Engineer: The target is the C-terminal region of a Flavobacterium TonB protein.

Target sequence: MKVLFCVLLVNISIFGYCQESTRDTIYKIDDVDIKPEFPGGMEKFGRFMVKNFRFPDERIKGKVISVFVIEKDGYISEIEIIQDAGYGTGEEYTRVLKKSPKWKPGKKNGSPVRTKYMLPLNLNREIHINGNNR

Starting minibinder sequence: MEVEEILEKFKEKTKEYDVKNIIYFKDGDDYKFYMVTEEEDEDDEDEYYEVLYRLYIDDDGDVEVEKIEKIK

The two are predicted to dock like this:
Amino acid sequence: MKVLFCVLLVNISIFGYCQESTRDTIYKIDDVDIKPEFPGGMEKFGRFMVKNFRFPDERIKGKVISVFVIEKDGYISEIEIIQDAGYGTGEEYTRVLKKSPKWKPGKKNGSPVRTKYMLPLNLNREIHINGNNR
Amino acid sequence: MEVEEILEKFKEKTKEYDVKNIIYFKDGDDYKFYMVTEEEDEDDEDEYYEVLYRLYIDDDGDVEVEKIEKIK
């Protein structure tokens, strides 16, 4: 969190940092009334992900876990990769998430809220090599 | 059904495809599975393209391989 320590000396020239940072609670996904969701549903999220995700290495097999915030306006922020599958897959997951369209935001008591989302992806490149000569 | 068992069923069902990658994730109580293949154009002997499929277990417990679109 960026902090604003000069606020108490503020005149018109120096405003409190509260204008530049969010102070709103980030809700756990289980604590909201309506969960955030990719536009068109999570089936569309899967299509978006697989079409955009680049597999730079044929040995990729594993789980990449992201944690991010769905903001009140539906945009993704604060992306963190808490488990990586190697070969740059964490960076790739982050890159693709940054291309995401707006989500439907989570809601609490009828109002959009910031919601933390944890989303593991399981990646496997070339599960089948049939043909004996490969 | 455990994910490992589901994956084994998919592996058997898709063994004749040239699978390039699979991505899957949990959505609620179910998993969503997506597969990309490389396929050769029979009309143009040196042309290849990629196809996106959705893989799922239907209500009867059977593996389904649903073609979504040609992507490359």

Analyst: Every structure and outcome here reflects a computed picture of the interface, not a laboratory measurement.

Engineer: The first mutant changes the binder from K to L at position 15, I to L at position 22 and F to G at position 25. What happens?

Analyst: A large predicted loss, so the starting design remains the incumbent. Binder F25, on the first strand, nestles against target M42, F45, G46 and L121, and the mutant has no reliable placement. Glycine removes that hydrophobic ring and may loosen the strand, though the other changes could contribute.

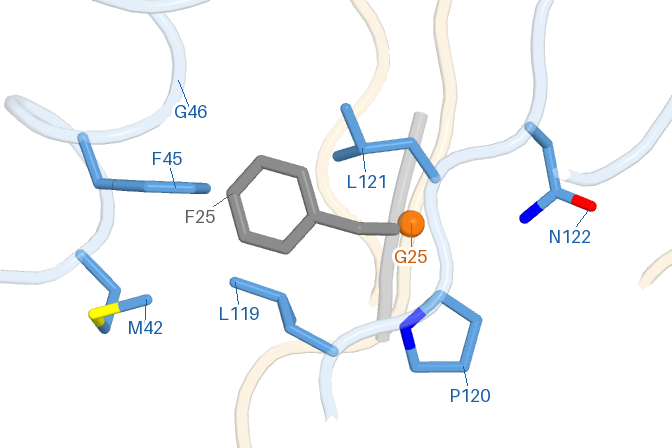
F to G at position 25, overlaid on the earlier pose near target M42, F45 and L121, with the old side chain gray, the new orange and target residues blue. Dashes in these pictures mark polar contacts in a single prediction; only those that persist from model to model count as bonds in the text.

Engineer: What about Y to E at position 24, I to E at position 68 and E to W at position 69?

Analyst: The predicted effect is strongly negative. Binder E68 gains a salt bridge to target R47, but W69 cannot keep the one to target K51. The pose shifts, and binder L52 and I71 also lose that lysine. Position 24 keeps its backbone pairing with target N122 but gives up its ring. No single change can be blamed.

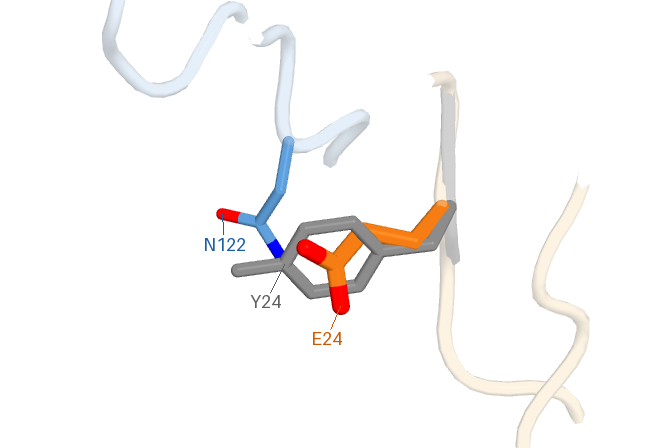
Y to E at position 24, beside target N122.

Engineer: And I to Y at position 68 alone?

Analyst: It is predicted to be tolerated, and the incumbent stays. The tyrosine still rests against target R47 and adds a hydrogen bond to target E43, without an evident benefit.

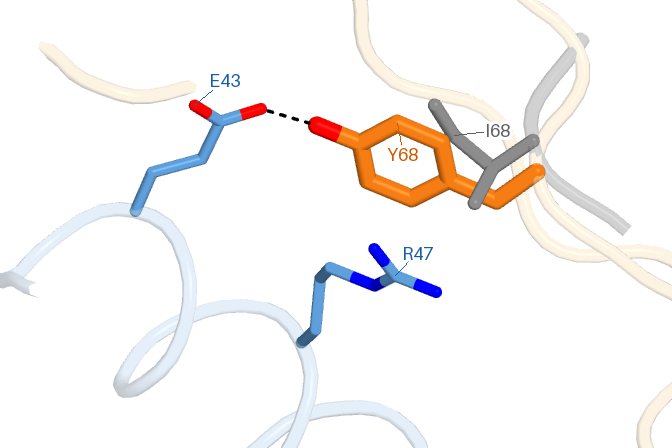
I to Y at position 68, with target E43 and R47.

Engineer: How does I to L at position 6 fare?

Analyst: A predicted gain, and this mutant becomes the incumbent. The position lies in the binder's first helix, where neither side chain steadily touches the target, so the contacts do not explain it.

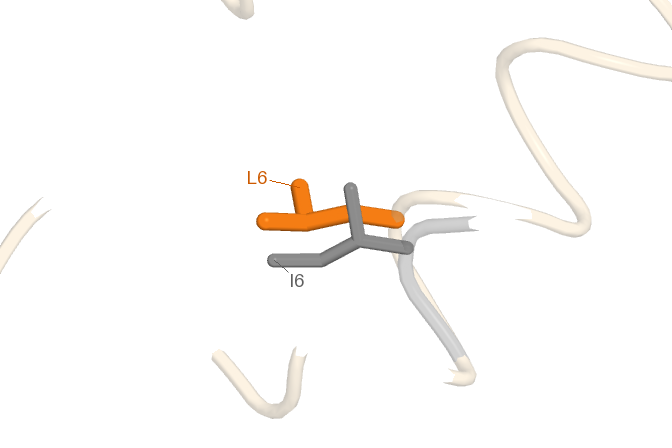
I to L at position 6, with no target residue close enough to draw.

Engineer: On that background, what about K to E at position 11, F to Y at position 25 and Y to Q at position 34?

Analyst: Together they are predicted to be very damaging. Binder Y25 hydrogen-bonds to the backbone of target M42 but loses contact with target F45. On the second strand, Q34 lacks the tyrosine's hydrogen bond to the backbone of target E43. Either could spoil the fit against the target helix, as might the accompanying charge reversal.

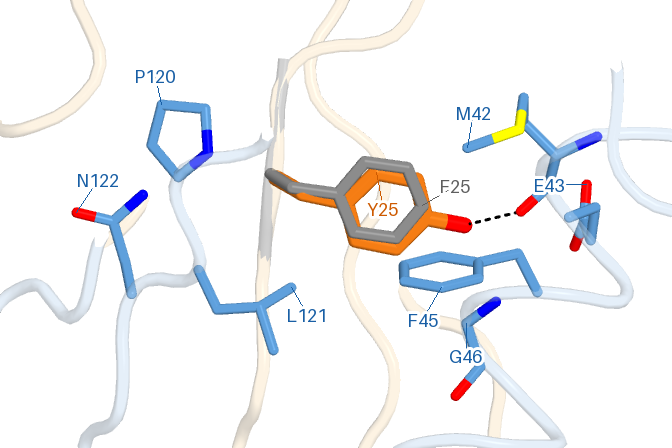
F to Y at position 25, near target M42, F45, G46 and L121.

Engineer: What comes of K to L at position 20, T to S at position 37 and K to R at position 72?

Analyst: This mutant is predicted to bind more tightly, and all three changes carry forward. Binder K20 only grazes target R125 and I127, whereas L20 pairs its backbone with target E126. Binder R72 adds a hydrogen bond to the backbone of target K51, while position 37 makes no lasting contact. Removing a positive charge near target R125 may help, but the credit cannot be divided.

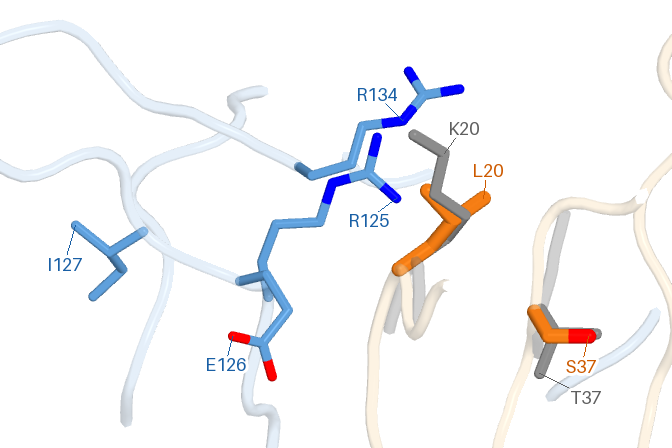
K to L at position 20 and T to S at position 37, with target R125, E126 and I127.

Engineer: And E to N at position 66?

Analyst: The predicted effect is neutral, so it is not kept. This fourth-strand glutamate only brushes target R47, and the asparagine has no steady partner, suggesting there is little to lose.

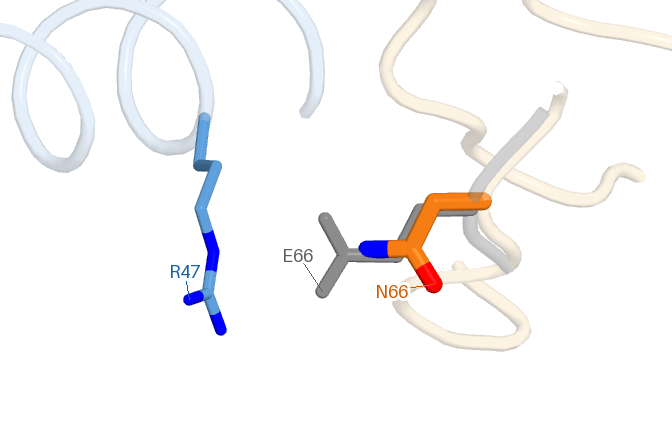
E to N at position 66, near target R47.

Engineer: How about N to L at position 21, I to F at position 23 and E to K at position 40?

Analyst: The mutant is predicted to bind much more weakly. Binder I23 fits among target V50, F55, L121 and L123, but F23 meets target F45, G46 and L119 in a different pose. Binder position 21 loses target R125, and position 40 stays off the interface. The ring may be too bulky for the original site, although it is not tested alone.

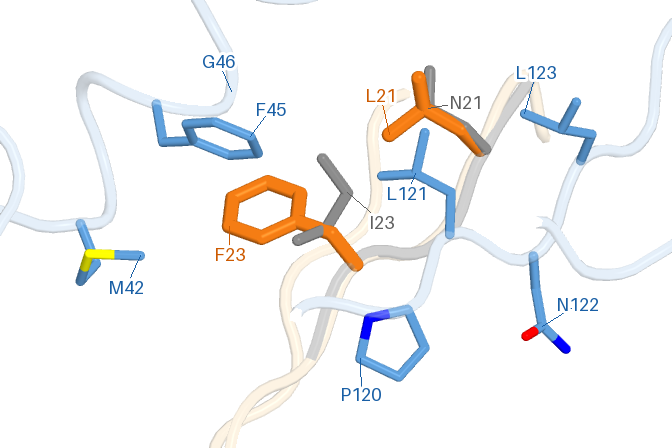
I to F at position 23 and N to L at position 21, with the old binder overlaid on the new pose near target F45, G46 and L123.

Engineer: What about L to E at position 20, I to A at position 23 and L to Q at position 52?

Analyst: A large predicted loss, with no dependable binding arrangement. Alanine shortens the side chain in that same hydrophobic site, and glutamine replaces a third-strand leucine lying against target R47 and V50. Lost nonpolar contact is a plausible cause.

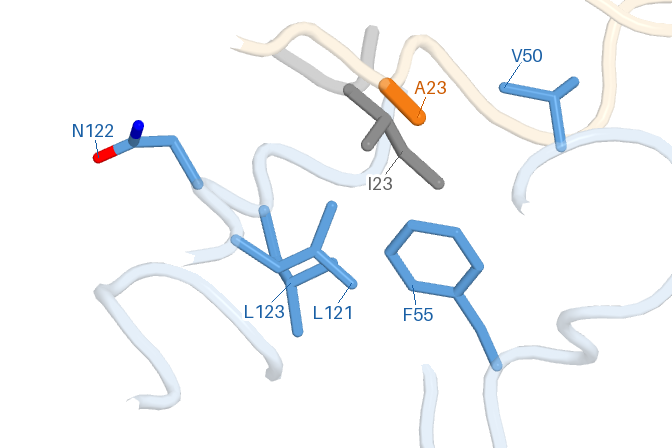
I to A at position 23, with target V50, F55, L121 and L123.

Engineer: What does D to W at position 18 do?

Analyst: It is predicted to make little difference and is not adopted. The tryptophan reaches from a binder loop to target N130, G131 and R134, where aspartate has no steady contact. Touching this end of the target may be worth little.

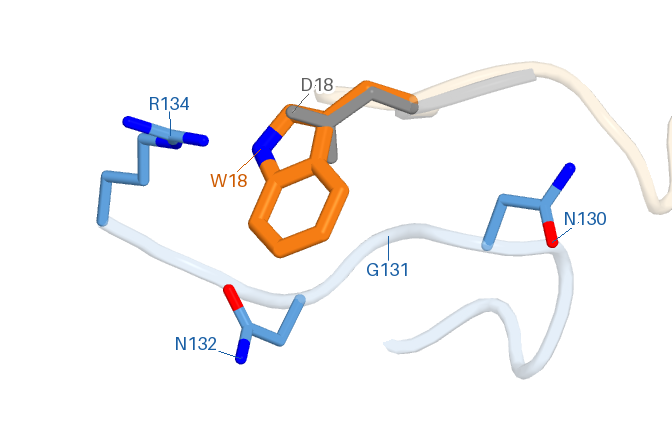
D to W at position 18, with target N130, G131 and R134.

Engineer: And N to E at position 21, I to Q at position 23 and F to H at position 25?

Analyst: The predicted effect is sharply negative, and the binder cannot be placed with confidence. Its I23 and F25 cover neighboring hydrophobic patches that share target L121. More polar replacements probably suit that surface poorly, and E21 adds a charge where asparagine meets target F55.

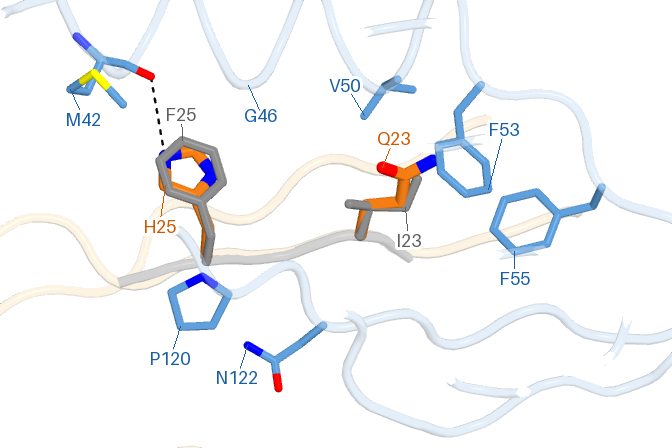
I to Q at position 23 and F to H at position 25, with target M42, G46, V50 and F55.

Engineer: How do V to R at position 19, I to V at position 23 and R to K at position 54 fare?

Analyst: They are predicted to be tolerated, leaving the incumbent in place. Binder V23 keeps target V50, F55 and L121 but loses L123, and binder K54 lacks the arginine's salt bridge to target E43. Binder R19 touches target I129 but approaches the like-charged R125. The shifted pose pairs the backbones of binder D18 and target H128, so gains may offset losses.

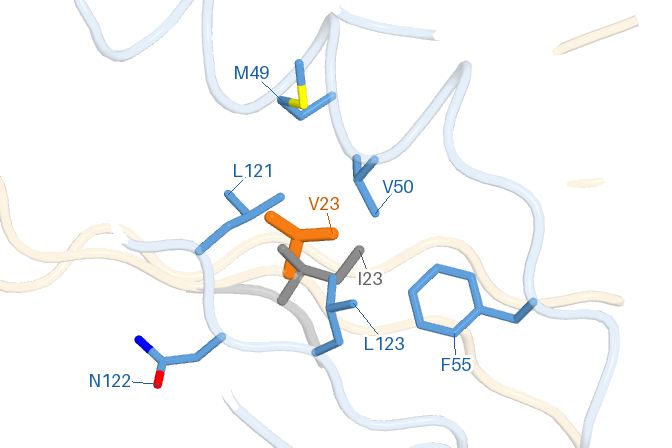
I to V at position 23, among target V50, F55, L121 and L123.

Engineer: What about E to K at position 69?

Analyst: That alone is predicted to be highly damaging. Binder E69, on the fourth strand, forms a salt bridge with target K51. Lysine puts a positive charge there instead, probably turning attraction into repulsion.

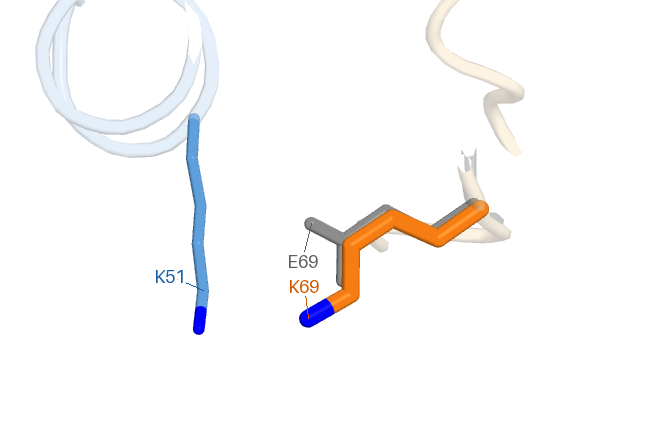
E to K at position 69, beside target K51.

Engineer: And R to Q at position 54?

Analyst: No appreciable gain or loss is predicted, so the arginine stays. Glutamine trades the salt bridge to target E43 for a hydrogen bond while remaining against it, which appears to be an adequate substitute.

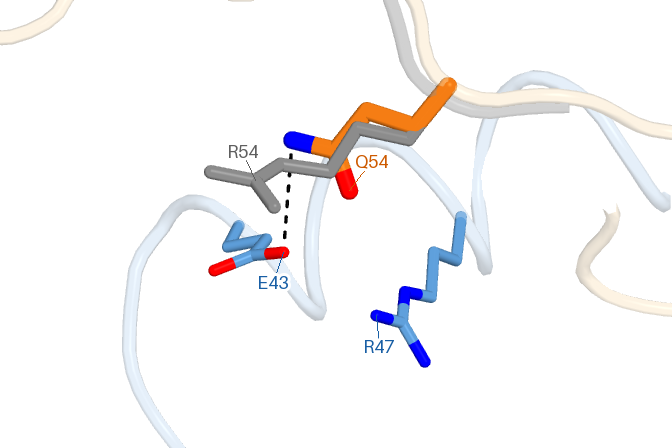
R to Q at position 54, with target E43 and R47.

Engineer: What happens with V to L at position 19, N to Q at position 21 and K to T at position 32?

Analyst: A large predicted loss, which the contacts explain poorly. Binder position 19 stays marginal, and Q21 still meets target F55 and R125. Binder T32 loses the lysine's contact with target E43, perhaps removing a useful attraction, but that change is not isolated.

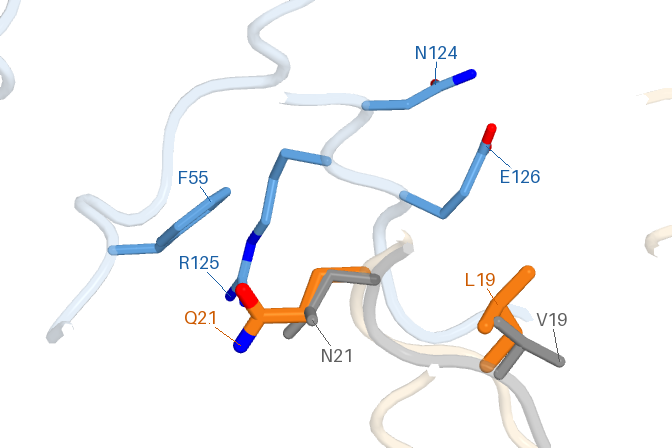
N to Q at position 21 and V to L at position 19, with target F55, R125 and E126.

Engineer: How about Y to K at position 24?

Analyst: Binding is predicted to be far weaker, and no trustworthy pose emerges. Binder Y24 pairs its backbone with target N122 and also lies against that residue. Lysine could make the same backbone bonds, so the ring probably supports the pairing or the binder's own fold.

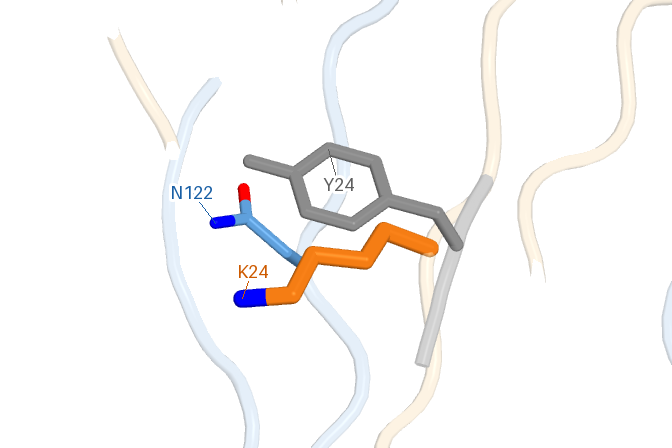
Y to K at position 24, beside target N122.

Engineer: And I to Y at position 22?

Analyst: This is predicted to be advantageous and becomes the incumbent. Binder Y22 keeps the backbone pairing with target N124 and adds contact with target E126. Binder K11 also gains a salt bridge to that glutamate, though it nears target K61. The broader ring may help seat the target loop.

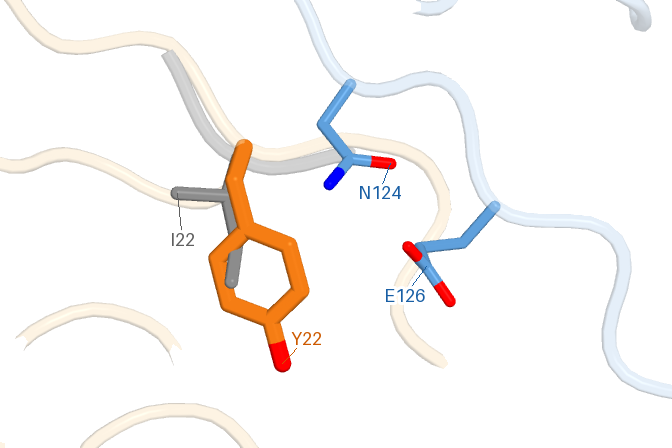
I to Y at position 22, with target N124 and E126.

Engineer: Which design is best overall?

Analyst: That last mutant, a large predicted gain over the start, with a confidently modelled interface. It carries I to L at position 6, K to L at position 20, I to Y at position 22, T to S at position 37 and K to R at position 72.

Final sequence: MEVEELLEKFKEKTKEYDVLNYIYFKDGDDYKFYMVSEEEDEDDEDEYYEVLYRLYIDDDGDVEVEKIEKIR

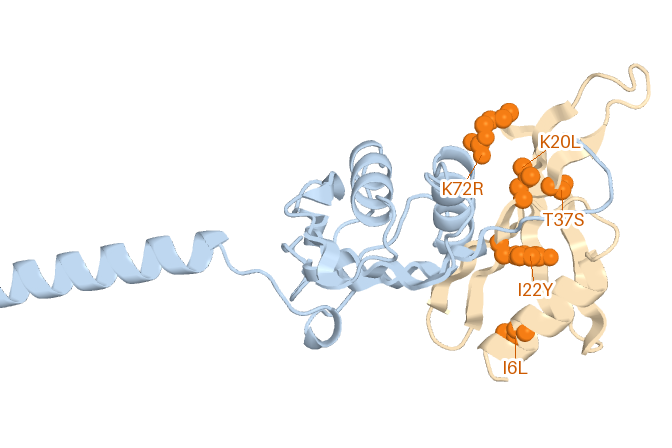
The whole final complex, with the target pale blue, the binder pale orange and side chains that differ from the start as orange spheres.

Engineer: What does this target want from a binder?

Analyst: The predictions favor a strand whose positions 20, 22 and 24 pair with the backbone of target E126, N124 and N122, with tyrosines at 22 and 24. The target's hydrophobic surface is best covered by a branched aliphatic residue at binder position 23 and phenylalanine at 25. Along the target helix, they favor keeping binder K32, Y34 and L52, though these only change in combinations, and an acidic residue at 69 facing target K51. Binder positions 18, 54, 66 and 68 allow some variation. Leucine at 6 is favored for unclear reasons, and L20, S37 and R72 are favored as a group.

The clearest things to avoid are lysines at binder positions 24 and 69. The combined mutants also argue, less directly, against tiny or polar residues at 23 and 25, and against a bulky ring at 23.